# Single replacements in a minibinder against a bacterial DUF86 domain-containing protein

The starting design was a helical minibinder of 69 residues that laid its first helix across a mostly helical surface of the target, a bacterial DUF86 domain-containing protein. All structures and all effects of sequence changes were computational predictions, not measurements.

Target sequence: MIRPEFVHRKLQLIADDLGRLVRFKDETLESLTGDDVKLAAVERMLERIVMRAVDVNEHLVSELATGEERSSRLSYRDTFLMLADHGVYPKEFADRIANSAGLRNILVHDYNDVDRRIVHASIRICLQDYHRYLEHLAEFLQRSAGSSDRT

Starting design: MDLKFVFDSLVILLKALIIAIIYTADEDDEELKEERKRKLESYTRIHEKYFGGKDPVIKSLIEEAKRLI

A model of the two together, with the target as the first chain:
């Protein structure tokens, strides 16, 4: 059974980090990388956003999966893709937002100047993708609650 | 479905929709600019009606959006 309090809490935390991240939408690469505190804050917000979304994805896949699916064998990318299979959002959106798995991999390893450029570009990309993720997820939960209404 | 569920979803939706206004505020299409202003007015009214205008995160996002558009 989908746990709406768990999902809403995770979505709320994503929304709060997006609200913080939006203040960096016009940050230049030079300005970002020239300030260690700012860079660390952006990295942490991006990582938290992706991992909280993965937590939601794993919960939904686990509750919506048939007996043939095994959640413990799913990559983070697979969890994003599988939500489209269950009608959470369109496949085109799933293909786009699944790229967040690659961003998370960069953020958890020591990274070079090329990776730093990717982190900088990810500010606007995550703002664009994750407000849509929140909209899709909130609407899906409302549809699921209406469908299984227990009045 | 209970009222907490409905209002928790609405808070999340409002935050997401206002964030979308903020990150697109520099787009120059006049039709989109007018649409963003109408949407922000609607989201402000929803925030007032259902939350008394008191959610601190939504309040901050509305103020930022107004400054940019």
């Amino acid at each position: 059974m989908i746990r709406p309090e768990f999902v809403h809490r995770k979505l709320q935390l994503i929304a709060d980090d997006l609200g913080r991240l939006v203040r960096f939408k016009d940050e230049t690469l030079e300005s970002l990388t020239g300030d260690d505190v700012k860079l660390a804050a952006v990295e942490r917000m991006l990582e938290r956003i992706v991992m909280r979304a993965v937590d939601v994805n794993e919960h939904l896949v686990s509750e919506l999966a048939t007996g043939e699916e095994r959640s413990s064998r799913l990559s983070y990318r697979d969890t994003f893709l599988m939500l489209a299979d269950h009608g959470v959002y369109p496949k085109e959106f799933a293909d786009r937002i699944a790229n967040s798995a690659g961003l998370r991999n960069i953020l958890v390893h020591d990274y070079n100047d090329v990776d730093r450029r990717i982190v900088h570009a990810s500010i606007r990309i995550c703002l664009q993708d994750y407000h849509r993720y929140l909209e899709h997820l909130a609407e899906f939960l409302q549809r699921s609650a209406g469908s299984s209404d227990r009045t | 479905m209970d009222l907490k569920f409905v209002f928790d979803s609405l808070v999340i939706l409002l935050k997401a929709l206002i964030i979308a206004i903020i990150y697109t505020a520099d787009e120059d299409d006049e039709e989109l600019k007018e649409e963003r202003k109408r949407k922000l007015e609607s989201y402000t009214r929803i925030h007032e009606k259902y939350f008394g205008g008191k959610d601190p995160v939504i309040k901050s996002l509305i103020e930022e959006a107004k400054r940019l558009i």

At one end of that helix, binder Phe5 rested near target Pro4 and Leu141. In the middle, binder Ile12 and Ala16 met target Leu134, while binder Lys15 paired with target Asp16. At the far end, binder Tyr23 lay against target Leu127. Each step made one replacement in the parent sequence, meaning the best binder up to that point.

## Step 1: tyrosine in place of Phe5

Phe5 contacted target Pro4, His8, Leu141, Gln142 and Ala145. Modeling suggested that, with tyrosine in its place, the binder retained its affinity. The new ring lay against target Pro4, Glu5 and His8, apparently trading one set of contacts for a comparable one. The parent sequence was kept.

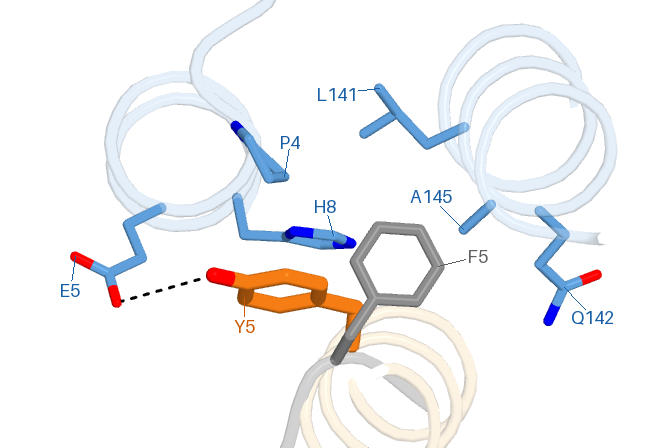
Tyrosine in place of Phe5 near target Pro4, Glu5, His8 and Leu141, with the old side chain gray, the new one orange and target residues blue. In every panel, a dashed line is a polar contact in that particular model; a bond that most other predictions lack is treated as absent in the text.

## Step 2: lysine in place of Asp26

Binder Asp26, in a loop, formed a salt bridge with target Arg124 but lay near the target's own Asp26. With lysine here, predicted association was on par with the parent sequence, which was retained. Lysine paired with target Asp26 but approached target Arg124, so attraction and repulsion probably just changed partners.

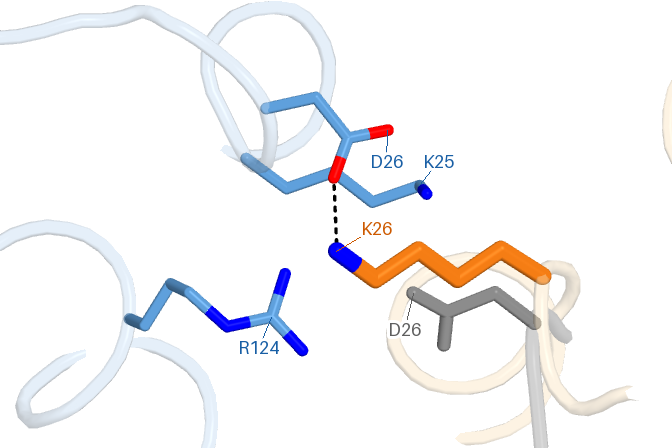
Lysine in place of binder Asp26, with target Lys25, Asp26 and Arg124.

## Step 3: tryptophan in place of Phe5

Tryptophan enlarged the ring lying between target Pro4, His8 and Leu141. The replacement left predicted binding essentially unchanged and was not kept. Tryptophan reached target Ser144 and hydrogen-bonded to the backbone of target Leu141. These gains may have been offset, since it left target Gln142 and binder Leu13 parted from target Ala138.

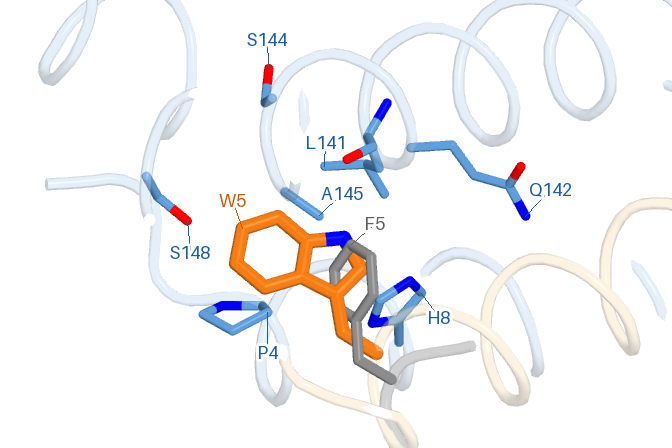
Tryptophan in place of Phe5, with target Pro4, His8, Leu141 and Ser144.

## Step 4: arginine in place of Tyr23

Tyr23 lay against target Leu127 and Gln128. Put simply, arginine here was predicted to make the binder stick far less tightly, and it was discarded. No reliable bound arrangement emerged. A positive charge may be poorly suited to a site bordered by the target's nonpolar Leu127 and positive Arg124.

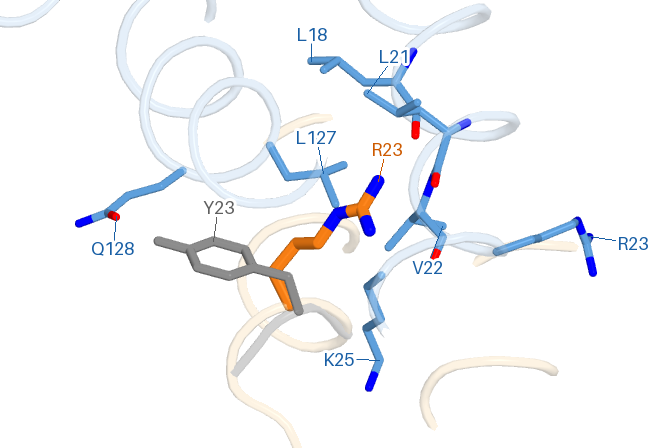
Arginine in place of Tyr23, superimposed on the parent's pose, with target Lys25, Leu127 and Gln128.

## Step 5: lysine in place of Asp8

Asp8 leaned on target His8. Modeling suggested that the binder kept its affinity when lysine reversed the charge. Lysine touched the same histidine, implying that the negative charge contributed little. The parent sequence stood.

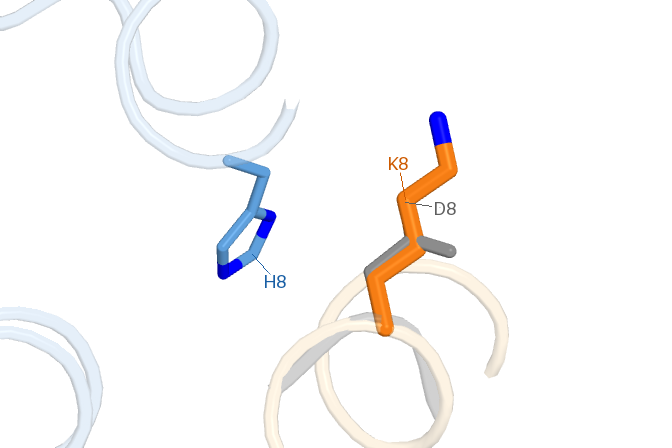
Lysine in place of Asp8, beside target His8.

## Step 6: arginine in place of Ile12

Ile12 nestled among target His8, Leu11, Gln12 and Leu134. For the binder carrying arginine here, computed association was strongly disfavored relative to the parent sequence. The variant could not be placed with confidence and was dropped. The leucine-lined site probably could not accommodate a long, charged side chain.

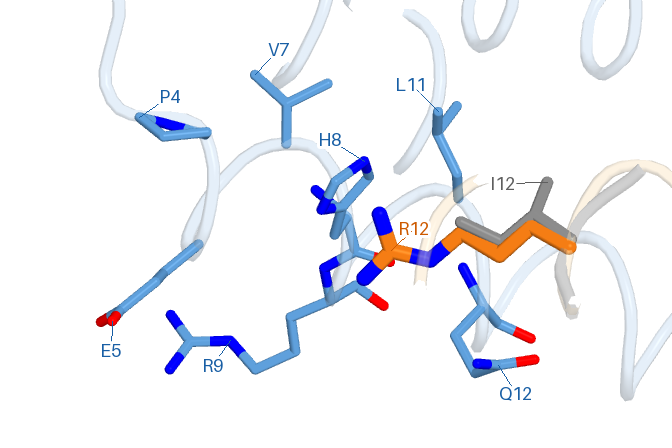
Arginine in place of Ile12, overlaid on the parent's pose, with target His8, Leu11 and Gln12.

## Step 7: lysine in place of Glu64

Glu64, on the binder's third helix, had no consistent contact with the target. Lysine left modeled binding about the same and was not adopted. It only grazed target Val22 and Arg23, while binder Met1 gained contact with target Ala145. Both changes seemed too peripheral to matter.

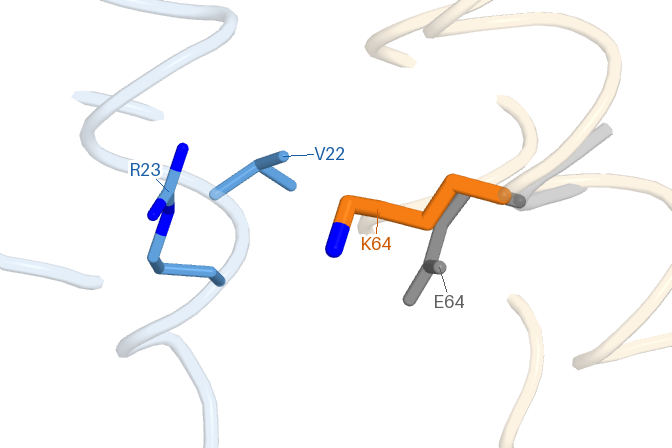
Lysine in place of Glu64, near target Val22 and Arg23.

## Step 8: serine in place of Asp8

Serine removed the charge that Asp8 had held against target His8. The binder was predicted to stick just as before, and aspartate stayed. Serine preserved the histidine contact, again suggesting that charge mattered little here.

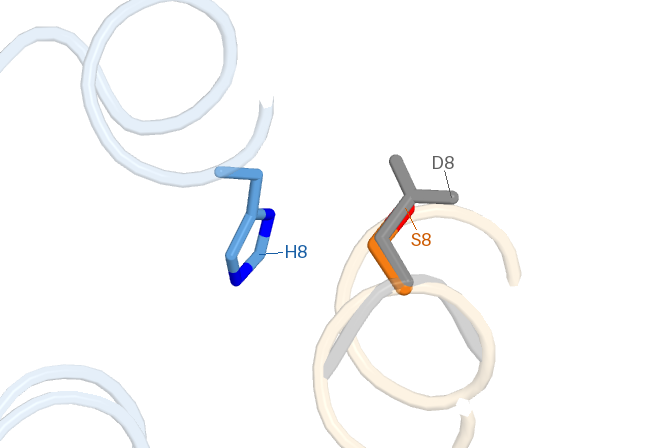
Serine in place of Asp8, beside target His8.

## Step 9: valine in place of Ile19

Ile19 touched target Leu18. Modeling suggested that, with valine in its place, the binder gained affinity, and this variant became the parent sequence. Valine touched the same leucine, so the contacts did not explain the gain. A side chain shorter by one carbon may have let the helix settle more comfortably.

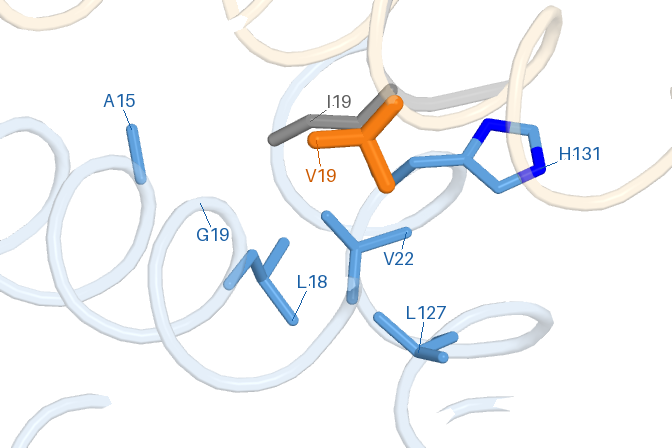
Valine in place of Ile19, with target Leu18, Gly19, Val22 and His131.

## Step 10: valine in place of Ala16

The methyl group of Ala16 sat against target His131 and Leu134. With valine here, predicted association was much less favorable than for the parent sequence, and alanine was retained. No dependable complex was obtained. A branched side chain probably crowded a point where the helices approached closely.

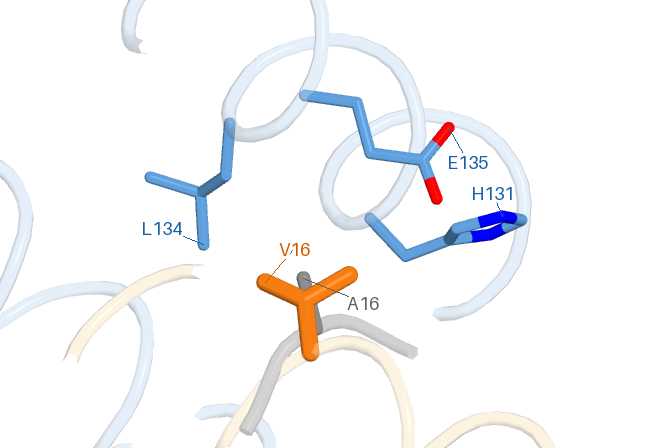
Valine in place of Ala16, with target His131, Leu134 and Glu135.

## Step 11: tryptophan in place of Val19

The recently adopted Val19 contacted target Leu18. Tryptophan in its place greatly weakened predicted binding and was rejected. The binder's placement became uncertain. Together with the preference for valine over isoleucine, this suggested that space here was limited.

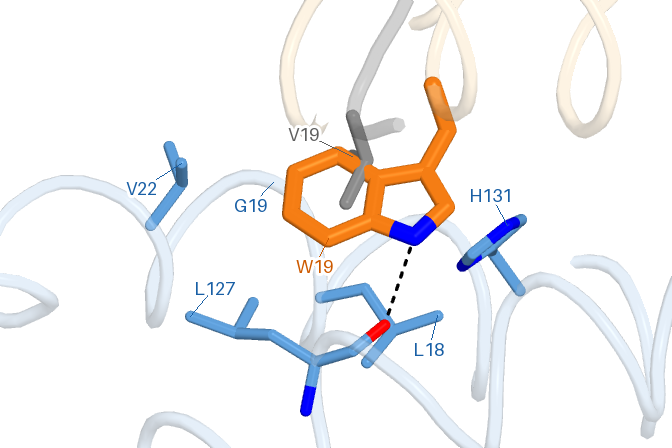
Tryptophan in place of Val19, with target Leu18, Val22, Leu127 and His131.

## Step 12: histidine in place of Lys15

Lys15 lay across target Ala15 and formed a salt bridge with target Asp16. In plain terms, histidine was expected to make the binder stick much less tightly, so lysine stayed. No convincing bound structure was found. Being shorter and mostly uncharged at neutral pH, histidine probably could not sustain the salt bridge.

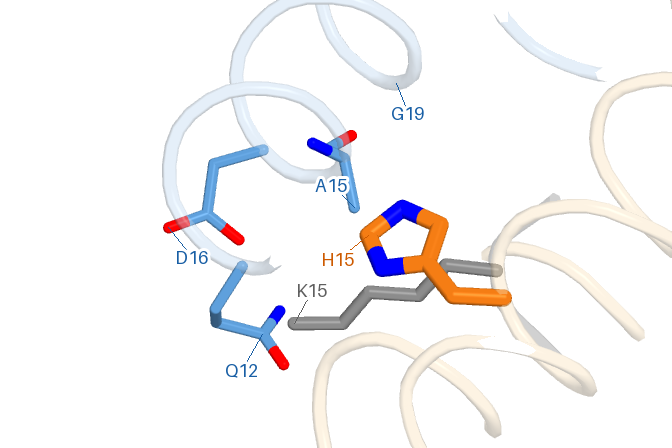
Histidine in place of Lys15, with target Gln12, Ala15 and Asp16.

## Step 13: leucine in place of Ala16

Leucine put a longer nonpolar side chain where Ala16 met target His131 and Leu134. Modeling suggested that the binder lost much of its affinity, and the variant was set aside. As with valine at this position, no trustworthy pose resulted, consistent with too little room for added bulk.

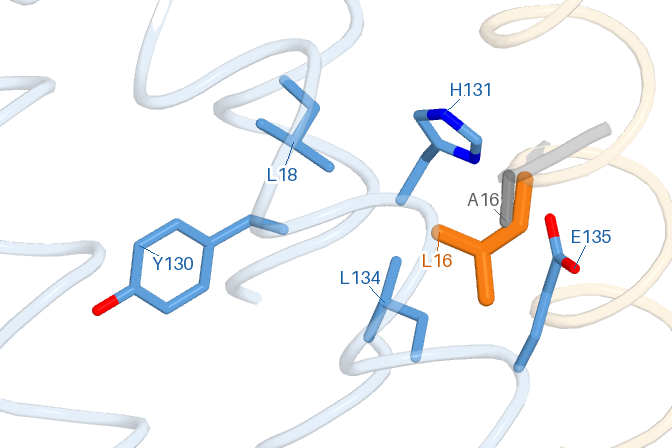
Leucine in place of Ala16, superimposed on the parent's pose, with target Tyr130, His131 and Leu134.

## Step 14: serine in place of Ala16

Serine added a hydroxyl to the same alanine, beside target His131 and Leu134. For this binder, computed association was disfavored relative to the parent sequence, which was kept. Serine still touched target Leu134 and hydrogen-bonded to target Glu135 and the backbone of target His131. Those bonds presumably did not repay the cost of burying a polar group in a tight space, although the loss was smaller than with valine or leucine.

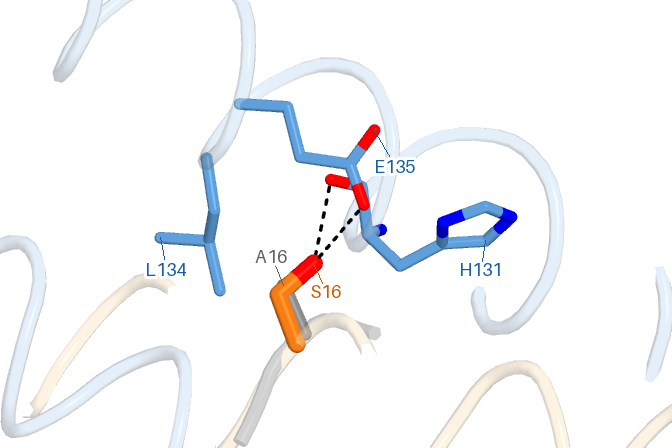
Serine in place of Ala16, with target His131, Leu134 and Glu135.

## Step 15: leucine in place of Tyr23

In the current parent sequence, Tyr23 contacted target Arg124, Leu127 and Gln128 and hydrogen-bonded to that glutamine. Leucine strengthened predicted binding and was carried forward alongside Val19. It stayed against target Leu127 and Gln128, giving up the arginine contact and the hydrogen bond. A compact nonpolar side chain seemed to fit this patch better than tyrosine or arginine.

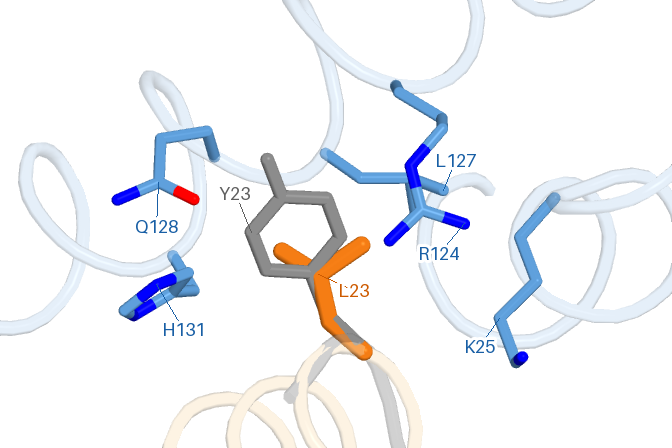
Leucine in place of Tyr23, with target Arg124, Leu127 and Gln128.

## Step 16: valine in place of Asp8

Asp8 still rested on target His8. Put simply, valine here was predicted to make the binder stick far more tightly, and it joined the parent sequence. Valine contacted target Gln12 as well as His8. Elsewhere, binder Leu23 reached target Lys25, and binder Lys39 formed a salt bridge with target Glu135. Binder Met1 left target Ala145, while binder Lys15 and Ser60 lost hydrogen bonds to target Gln12 and Arg23, respectively.

Because lysine and serine had made no difference, nonpolar packing was a likelier cause than removal of the negative charge, though those replacements were tested in an earlier parent sequence.

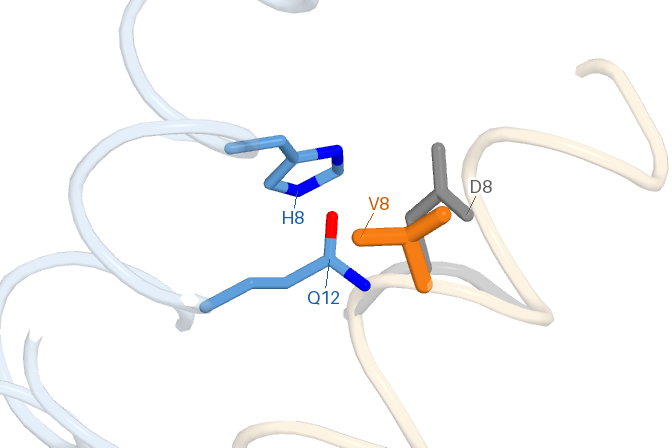
Valine in place of Asp8, with target His8 and Gln12.

## Step 17: tyrosine in place of Phe5

Phe5 now contacted target Pro4, His8, Leu141 and Gln142. Modeling suggested that, with tyrosine in this background, the binder lost a great deal of affinity, and phenylalanine was retained. The ring again shifted to target Pro4, Glu5 and His8, this time hydrogen-bonding to the glutamate. Binder Ser60 regained its bond to target Arg23, but binder Leu23 and Lys39 parted from target Lys25 and Glu135, respectively. A replacement tolerated in step 1 may thus have disturbed the fit that accompanied Val8.

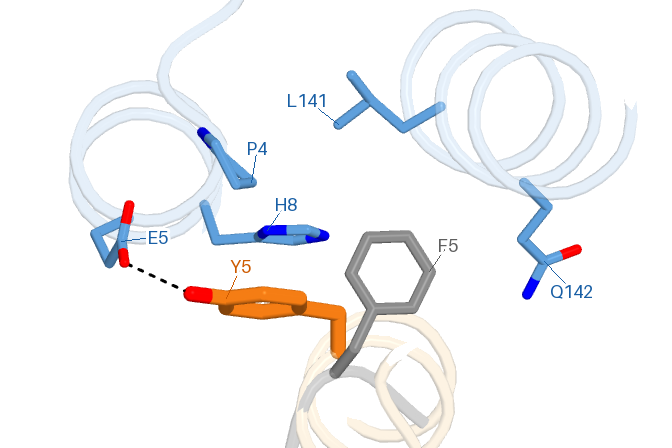
Tyrosine in place of Phe5, with target Pro4, Glu5, His8, Leu141 and Gln142.

## Step 18: methionine in place of Lys39

Lys39, on the binder's second helix, formed a salt bridge with target Glu135. For the binder carrying methionine, predicted association matched that of the parent sequence, which stood. Methionine only brushed the glutamate, suggesting that the bridge contributed little and did not account for the outcomes of steps 16 and 17.

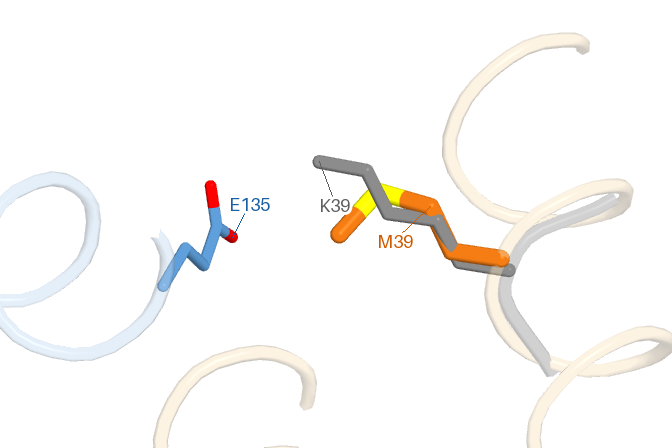
Methionine in place of Lys39, near target Glu135.

## Step 19: leucine in place of Ile12

Ile12 remained among target His8, Leu11, Gln12 and Leu134. Its isomer leucine sharply weakened modeled binding and was not kept. Leucine lost contact with the histidine but held the other partners. Target Gln12 gained hydrogen bonds to binder Lys15 and the backbone of binder Val8. Binder Asp26 paired with target Arg124, and binder Lys39 lost its salt bridge. The site appeared to need the particular branching of isoleucine, for which the new polar contacts did not compensate.

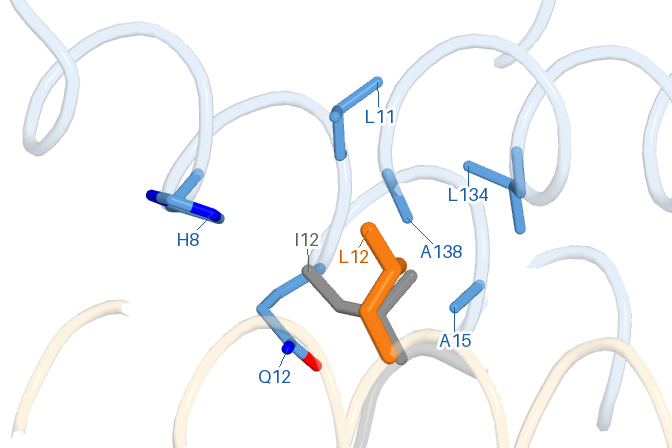
Leucine in place of Ile12, with target His8, Leu11, Gln12 and Leu134.

## The final design and what the target favored

The best design came from step 16 and carried valine in place of Asp8, valine in place of Ile19 and leucine in place of Tyr23. It was predicted to bind far better than the starting design, with a confidently modeled interface.

Final design: MDLKFVFVSLVILLKALIVAIILTADEDDEELKEERKRKLESYTRIHEKYFGGKDPVIKSLIEEAKRLI

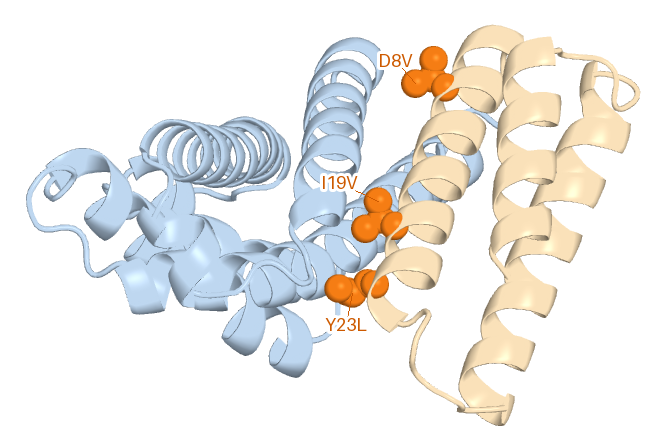
The whole final complex, with the target pale blue, the binder pale orange and the side chains that differ from the start as orange spheres.

The predictions favored a largely nonpolar face on the binder's first helix, with side chains closely matched to the available space. At its center, they preferred isoleucine at position 12 against target Leu11 and Leu134, alanine at 16 against target His131 and Leu134, and valine at 19 against target Leu18. On either side, they favored valine at 8 beside target His8 and Gln12, and leucine at 23 beside target Leu127 and Gln128. Phenylalanine at 5 was preferred to tyrosine once that face was in place. Lysine at 15, paired with target Asp16, appeared important, whereas the charge changes tried at binder positions 26, 39 and 64 made little difference.

The predictions disfavored arginine at 12 or 23, histidine at 15, added bulk at 16 or 19, and even a hydroxyl at 16 or altered branching at 12. Extra hydrogen bonds did not by themselves improve predicted binding, which seemed to depend more on a close nonpolar fit.